The target is a bacterial HEPN domain-containing protein.

Target sequence: MNRHERLKISQDYVNEAKELISFGVETHYIMNALYYSMFNAVLAVLDIDDFSGYTHDKIFEVFDEKLVKKKKFPEELFDSLKFARTFRHKCDDDSSCELVPEPTLDEVQSLYPKVIDFLSVSVQLSQ

Starting minibinder sequence: MTKRERKEKLEREVDEADAELQRLIAEADPGSKADKRAIFNQKAALAVARFKLKPFLHDNPRYRN

Structure prediction before any mutation:
């Protein structure tokens, strides 16, 4: 999957988050959509085609070292990604999920514009 | 559960949610507030089912079809 496809997927996830907000679904679904938007934007900036050999945490480490610590990506936006990560379920099977707190509606609504900014910066860096 | 079994479960959930939505629409009384509420709630359930499937397919591209 090339970086342009990753940016399109990132945009699709932020659009999905908006739709899920409009339906008033459980906030962890909204937070997960916002998380996956930012995560795919990270893969685009790093130009990662296949991440199957990496954990999400390893990808964050690479992104921090190559972009954030070098002041090429705003630290405040990277903090938004890390914040959303704390609400992500870490399993593919519901029966083995870790217990994570439910995000508040205020938390998801305040995060949404930061995800828009995250994607905007990621598009600029992926050109 | 295998990734193939997880995919099939998620696809089935989307199909079932969509089929229930279509049934509710077909049977709805246009003047019924309760029927309108049931349709809205089922649209929400379908949106959630589709969202659950989407990350699975993106993380497992060999299962996209």
């Amino acid at each position: 999957m090339n970086r342009h496809e990753r940016l399109k997927i990132s945009q699709d996830y932020v659009n999905e988050a908006k739709e899920l907000i409009s339906f008033g679904v459980e906030t962890h679904y909204i937070m997960n959509a916002l998380y996956y938007s930012m995560f795919n934007a990270v893969l685009a900036v790093l130009d990662i085609d296949d991440f199957s050999g990496y954990t999400h945490d390893k990808i964050f480490e690479v992104f921090d070292e190559k972009l954030v610590k070098k002041k090429k990506f705003p630290e405040e936006l990277f903090d938004s990604l890390k914040f959303a990560r704390t609400f992500r379920h870490k399993c593919d099977d519901d029966s083995s999920c870790e217990l994570v707190p439910e995000p508040t509606l205020d938390e998801v609504q305040s995060l949404y514009p930061k995800v828009i900014d995250f994607l905007s910066v990621s598009v600029q860096l992926s050109q | 559960m295998t990734k193939r079994e997880r995919k099939e479960k998620l696809e089935r959930e989307v199909d079932e949610a969509d089929a229930e939505l279509q049934r509710l629409i077909a049977e709805a009384d246009p003047g019924s507030k309760a029927d309108k509420r049931a349709i809205f709630n089922q649209k929400a359930a379908l949106a959630v089912a589709r969202f659950k499937l989407k990350p699975f397919l993106h993380d497992n591209p060999r299962y996209r079809n």

All structures and outcomes here are computed predictions, not measurements.

## Candidate 1

Binder Lys52 rests against target Tyr29. Does K52V improve predicted binding over the parent, the best design so far?

No, it is on a par, and the parent stays. Valine also meets Tyr29, suggesting that this contact needs no charge.

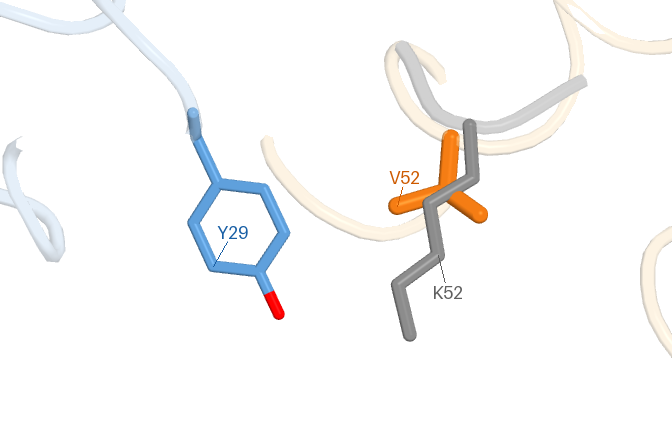
K52V beside target Tyr29, with the old side chain gray, the new one orange and target residues blue. Only one of the repeated predictions is pictured each time, with dashes for its possible hydrogen bonds; a bond that most other predictions lack is treated as absent in the text.

## Candidate 2

Binder Arg6 forms a salt bridge with target Asp94, Asp15 has no steady contact, and Phe51 lies against target Tyr13, Glu16, Leu20, Tyr29, Asn32 and Ala33. Would R6N/D15A/F51I change predicted binding?

Yes, it is far stronger, and this becomes the parent. Asn6 and Ala15 make no lasting contact, while Ile51 keeps Tyr13, Leu20, Tyr29 and Ala33. Binder His58 gains target Tyr36, Phe39 and Phe51. That added packing may explain the gain, though no single edit can be credited.

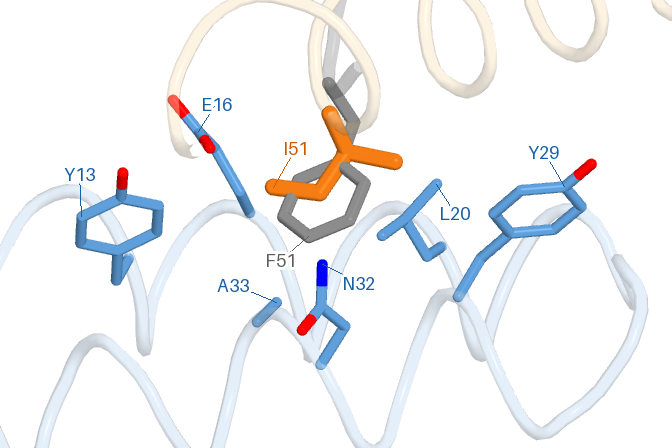
F51I among target Tyr13, Glu16, Leu20, Tyr29, Asn32 and Ala33.

## Candidate 3

Binder Phe40 sits on target Phe23. Is the F40V variant predicted to bind more tightly than the parent?

No, less tightly, so it is dropped. Valine still reaches Phe23 but probably covers less of it than an aromatic ring does.

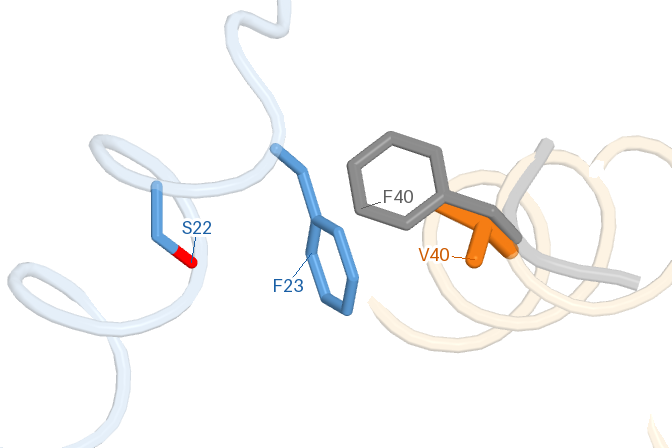
F40V near target Ser22 and Phe23.

## Candidate 4

Binder Asn6 has no steady hold on the target. Is N6R a good or bad idea for binding?

A good idea: predicted affinity rises, and this becomes the parent. The restored arginine only grazes target Cys91, Asp92 and Asp94, so the benefit may come from attraction to this acidic stretch.

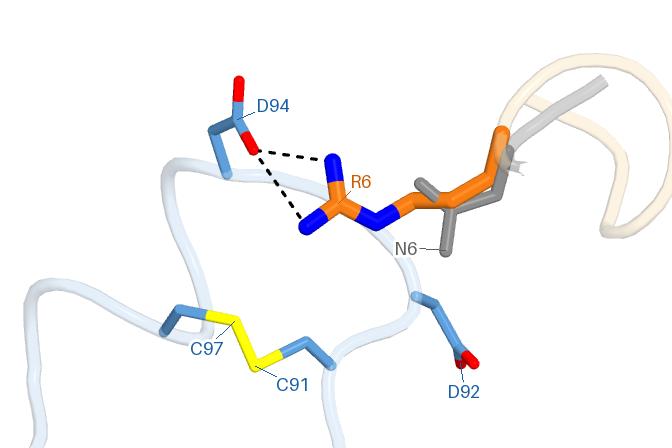
N6R near target Cys91, Asp92, Asp94 and Cys97.

## Candidate 5

Binder Phe40 and Ala44 both touch target Phe23. Would F40M/A44V be worth keeping?

No, predicted binding declines sharply. Both new residues meet Phe23, but binder Lys43 loses it, and binder Lys54 no longer packs against target Glu16. Losing the ring, crowding at position 44, or both may unsettle the helix's fit.

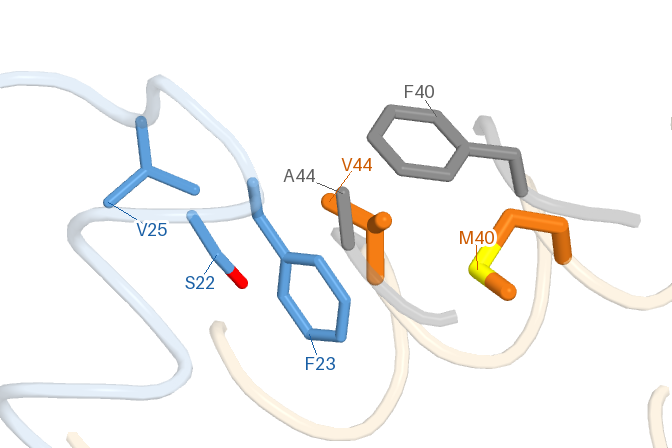
A44V and F40M near target Ser22, Phe23 and Val25.

## Candidate 6

Binder Arg6 brushes target Cys91, Asp92 and Asp94, while Ile51 contacts target Tyr13, Leu20, Tyr29 and Ala33. Does R6Y/I51T improve on the parent?

No, predicted binding falls steeply, and the pair is discarded. Tyr6 meets target Asp92 and Asp93 and hydrogen-bonds to Asp94. Thr51 hydrogen-bonds to target Glu16 but loses Tyr13 and Ala33. The new bonds apparently cannot repay the lost charge and nonpolar packing.

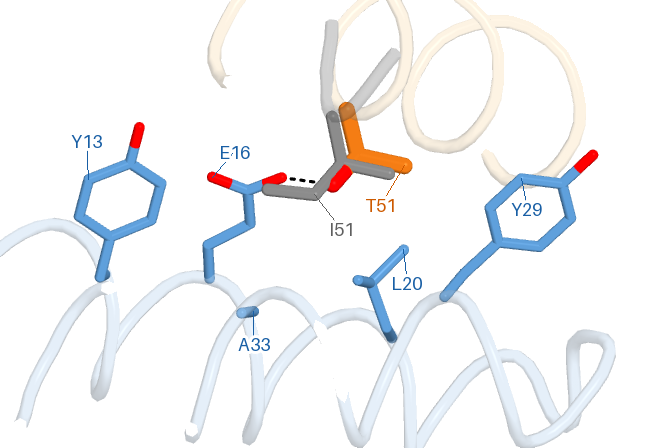
I51T among target Tyr13, Glu16, Leu20, Tyr29 and Ala33.

## Candidate 7

Binder Arg6 skims the target's acidic stretch, Ala44 touches target Phe23, and Lys54 lies against target Tyr13 and Glu16, forming a salt bridge with the latter. Would R6H/A44K/K54Y change predicted binding?

Yes, it is weaker, and the parent stays. His6 has no steady contact, Lys44 adds target Val25, and Tyr54 packs against Tyr13 with a backbone hydrogen bond. Losing the Glu16 salt bridge is one plausible cost, and losing Arg6 another.

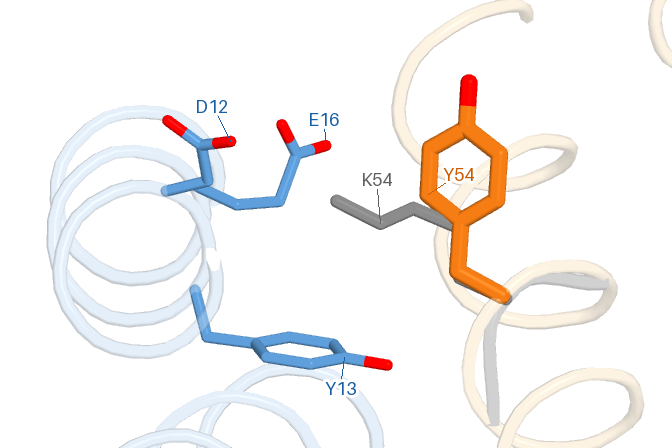
K54Y near target Asp12, Tyr13 and Glu16.

## Candidate 8

Binder Arg6 lightly touches target Cys91, Asp92 and Asp94, and Pro55 rests on target Tyr36. Is R6M/P55K predicted to bind more tightly?

No, far less tightly, so it is rejected. The binder cannot be placed reliably, leaving no contacts to explain the loss. A long, charged lysine may fit poorly against Tyr36, but Arg6 is gone too.

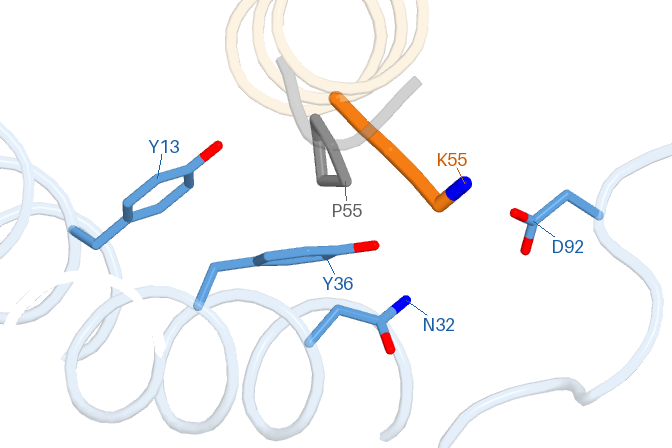
P55K near target Tyr13, Asn32, Tyr36 and Asp92.

## Candidate 9

Binder Ile51 contacts target Tyr13, Leu20, Tyr29 and Ala33, and Pro55 meets target Tyr36. Is I51F/P55V a good or bad idea?

A good idea: modelled affinity rises, making this the parent. Phe51 regains target Glu16 and Asn32, and Val55 keeps Tyr36, though binder Lys54 stops packing against Glu16. The ring may fill its site more fully, and removing proline may steady the helix, but the effects are not separated.

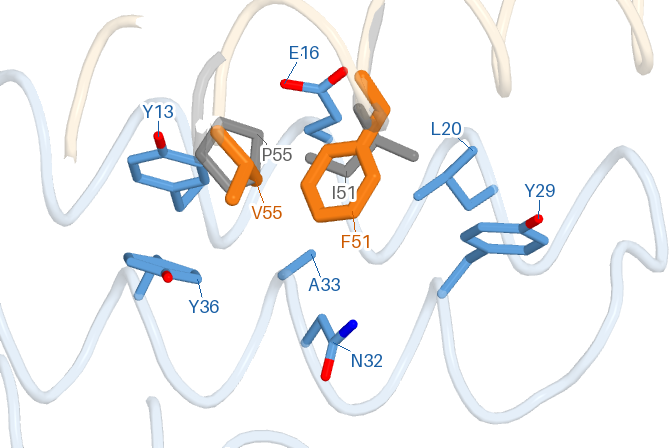
I51F and P55V among target Tyr13, Glu16, Leu20, Tyr29, Asn32, Ala33 and Tyr36.

## Candidate 10

Binder Ala15, Arg37 and Arg62 make no lasting target contact. Would A15D/R37K/R62K be worth keeping?

Not especially; predicted binding barely changes, and the parent stays. The replacements also lack steady contacts, which probably explains the indifference.

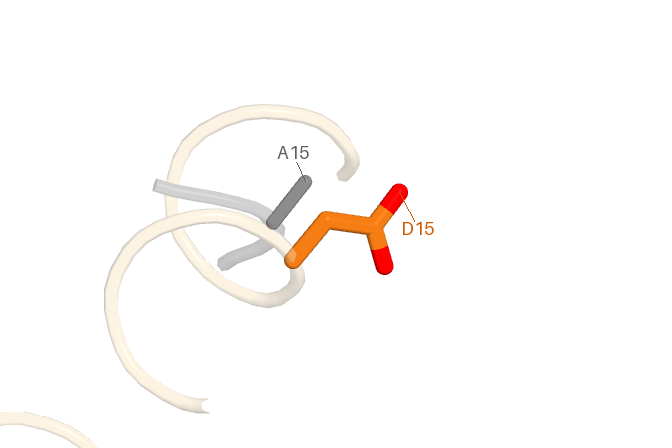
A15D, with no target residue close enough to draw.

## Candidate 11

Binder Asp59 packs against and hydrogen-bonds to target Tyr36, and forms a salt bridge with target Arg88. Does D59Y improve predicted binding?

No, it declines greatly, and the edit is dropped. Tyr59 touches target Tyr36 and Phe51 but loses both polar bonds. Binder His58 gains a hydrogen bond to target Tyr13 while losing Tyr36, Phe39 and its bond to Asn40. The bulky ring seems both to remove an anchor and to displace its neighbor.

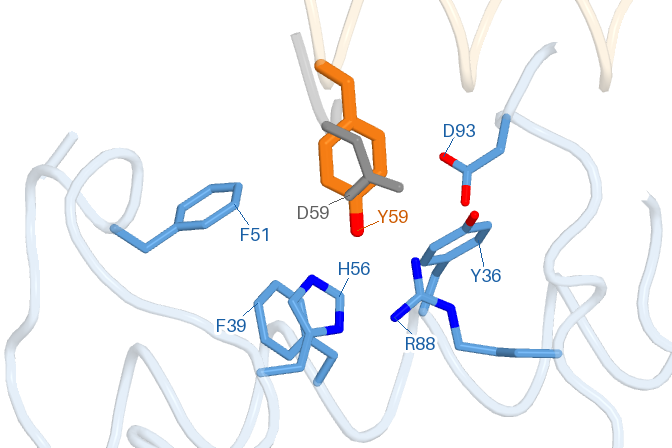
D59Y near target Tyr36, Phe39, Phe51, His56, Arg88 and Asp93.

## Candidate 12

Binder Arg6 now grazes target Asp93, Val48 contacts target Val25 and Tyr29, and Arg64 brushes target Met1. Would R6W/V48A/R64L change predicted binding?

Yes, it is weaker, so the parent stays. Trp6 spreads over target Cys91, Asp92, Asp93, Asp94 and Cys97, hydrogen-bonding to the Cys91 backbone. Ala48 loses Val25, and Leu64 has no steady partner. The lost packing or charges may outweigh tryptophan's broader reach.

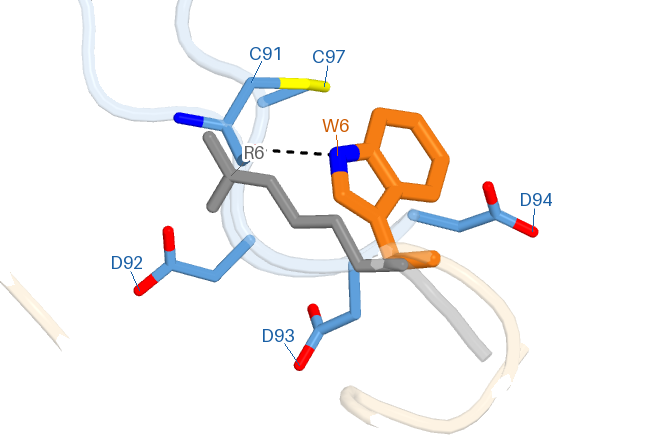
R6W beside target Cys91, Asp92, Asp93, Asp94 and Cys97.

## Candidate 13

Binder His58 nestles against target Tyr13, Tyr36, Phe39 and Phe51 and hydrogen-bonds to target Asn40. Is the H58L variant predicted to bind more tightly?

No, less tightly, and it is set aside. Leucine keeps only Tyr13 and Tyr36. Histidine's flat, polar ring probably suits this site because it can both pack among aromatics and form a hydrogen bond.

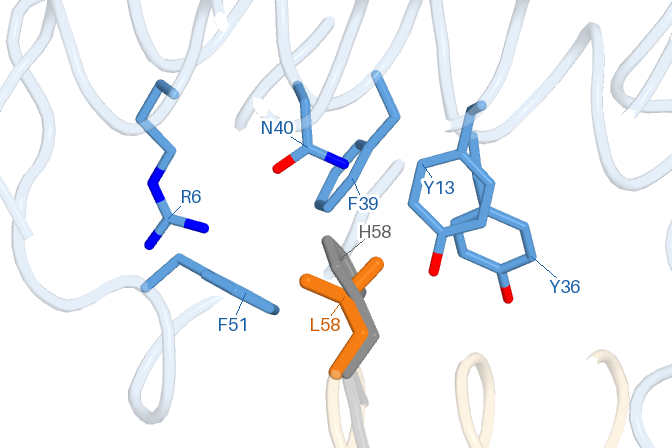
H58L among target Arg6, Tyr13, Tyr36, Phe39, Asn40 and Phe51.

## Candidate 14

Binder Ala19 has no steady target contact. Is A19T a good or bad idea?

Neither, really. Predicted binding holds steady, and the parent stays. Thr19 also stays off the interface, and a new salt bridge from binder Lys3 to target Asp92 brings no evident gain.

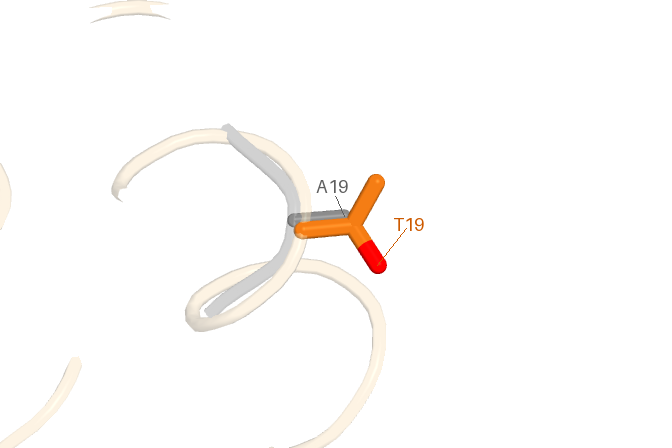
A19T, with no target residue near enough to show.

## Candidate 15

Binder Lys43 and Ala44 rest on target Phe23, while Asp59 bonds to target Tyr36 and Arg88. Would K43Y/A44S/D59E be worth keeping?

No, predicted binding drops heavily. No trustworthy bound arrangement emerges, so contacts cannot identify the cause. Glutamate preserves the charge at position 59, but its extra length or the edits beside Phe23 may spoil the fit.

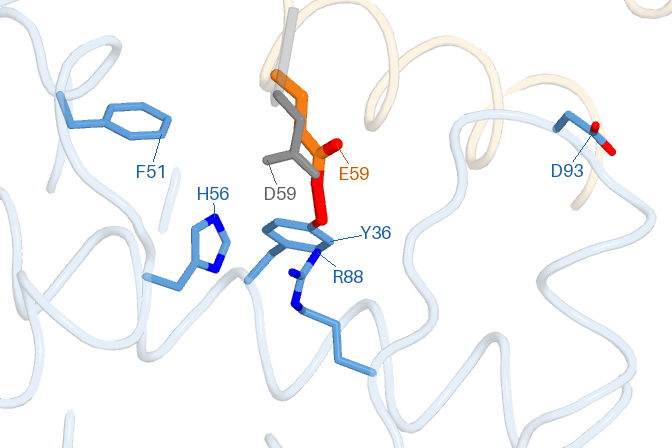
D59E near target Tyr36, Phe51, His56, Arg88 and Asp93.

## Candidate 16

Binder Phe51 fills the site lined by target Tyr13, Glu16, Leu20, Tyr29, Asn32 and Ala33, and Asp59 holds target Tyr36 and Arg88. Does F51L/D59K improve on the parent?

No, predicted binding is much weaker, and the pair is discarded. Leu51 keeps only Tyr13, Tyr29 and Ala33, while binder Lys54 again packs against Glu16. Lys59 forms a salt bridge with target Asp92 but sits near the positive Arg88. Repulsion and thinner packing may both contribute.

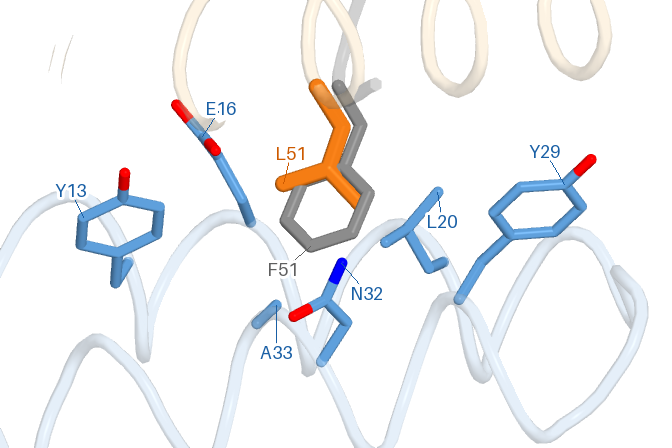
F51L among target Tyr13, Glu16, Leu20, Tyr29, Asn32 and Ala33.

## Candidate 17

Binder Ala47 touches target Phe23, Val55 meets target Tyr36, and Asp59 bonds to Tyr36 and target Arg88. Would A47I/V55W/D59S change predicted binding?

Yes, it is far weaker, and the parent stays. Ile47 adds target Glu19 and Leu20, and Trp55 adds target Asn32 and a hydrogen bond to Tyr36. Ser59, however, only grazes Tyr36 and loses Arg88. Binder His58 shifts as with D59Y, bonding to target Tyr13 and losing Tyr36, Phe39 and Asn40. Extra bulk apparently cannot replace this network.

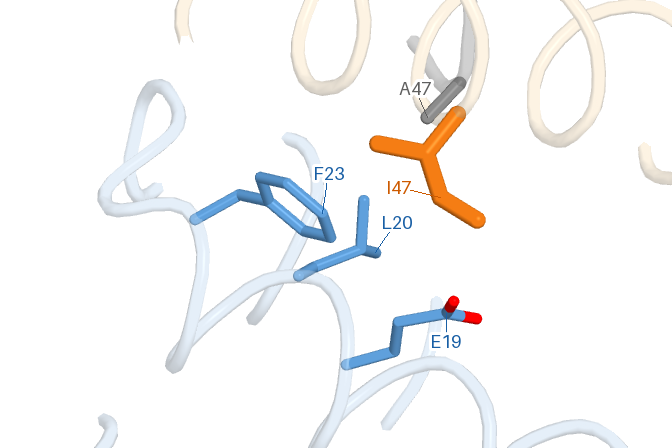
A47I near target Glu19, Leu20 and Phe23.

## What the predictions favor

The best design is candidate 9: MTKRERKEKLEREVAEADAELQRLIAEADPGSKADKRAIFNQKAALAVARFKLKVFLHDNPRYRN

It has a confidently modelled interface and is predicted to bind far better than the start. With Arg6 and Phe51 restored, it differs only by D15A/P55V. Since Asp15 returns harmlessly in candidate 10, Val55 is the likelier source of the gain, though it is never tested alone.

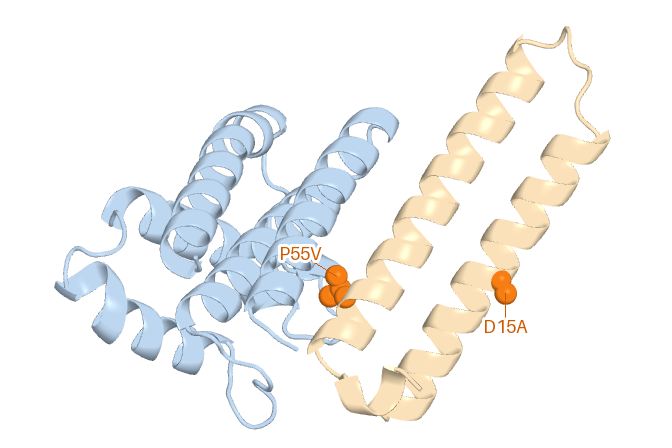
The final complex, with the target pale blue, the binder pale orange and side chains that differ from the start as orange spheres.

The predictions favor a binder whose second helix lies along the target's aromatic residues. Binder Phe40, Lys43, Ala44 and Ala47 cover target Phe23, with a ring preferred at 40. Binder Val48 meets target Val25 and Tyr29, while position 52 accepts lysine or valine. Position 51 suits a large nonpolar side chain, phenylalanine or isoleucine, and Val55 offers a compact contact with target Tyr36.

Polar partners complete the interface: binder Lys54 with target Glu16, His58 with target Asn40 and the surrounding aromatics, and Asp59 with target Tyr36 and Arg88. Arginine is favored at binder position 6, near the target's acidic stretch.

The predictions argue against swapping Phe40 or His58 for aliphatic residues, and against replacing Asp59, since every candidate that does so fares far worse. With less certainty, because the edits come in groups, they disfavor replacing Ala44, putting threonine or leucine at 51, and putting lysine or tryptophan at 55.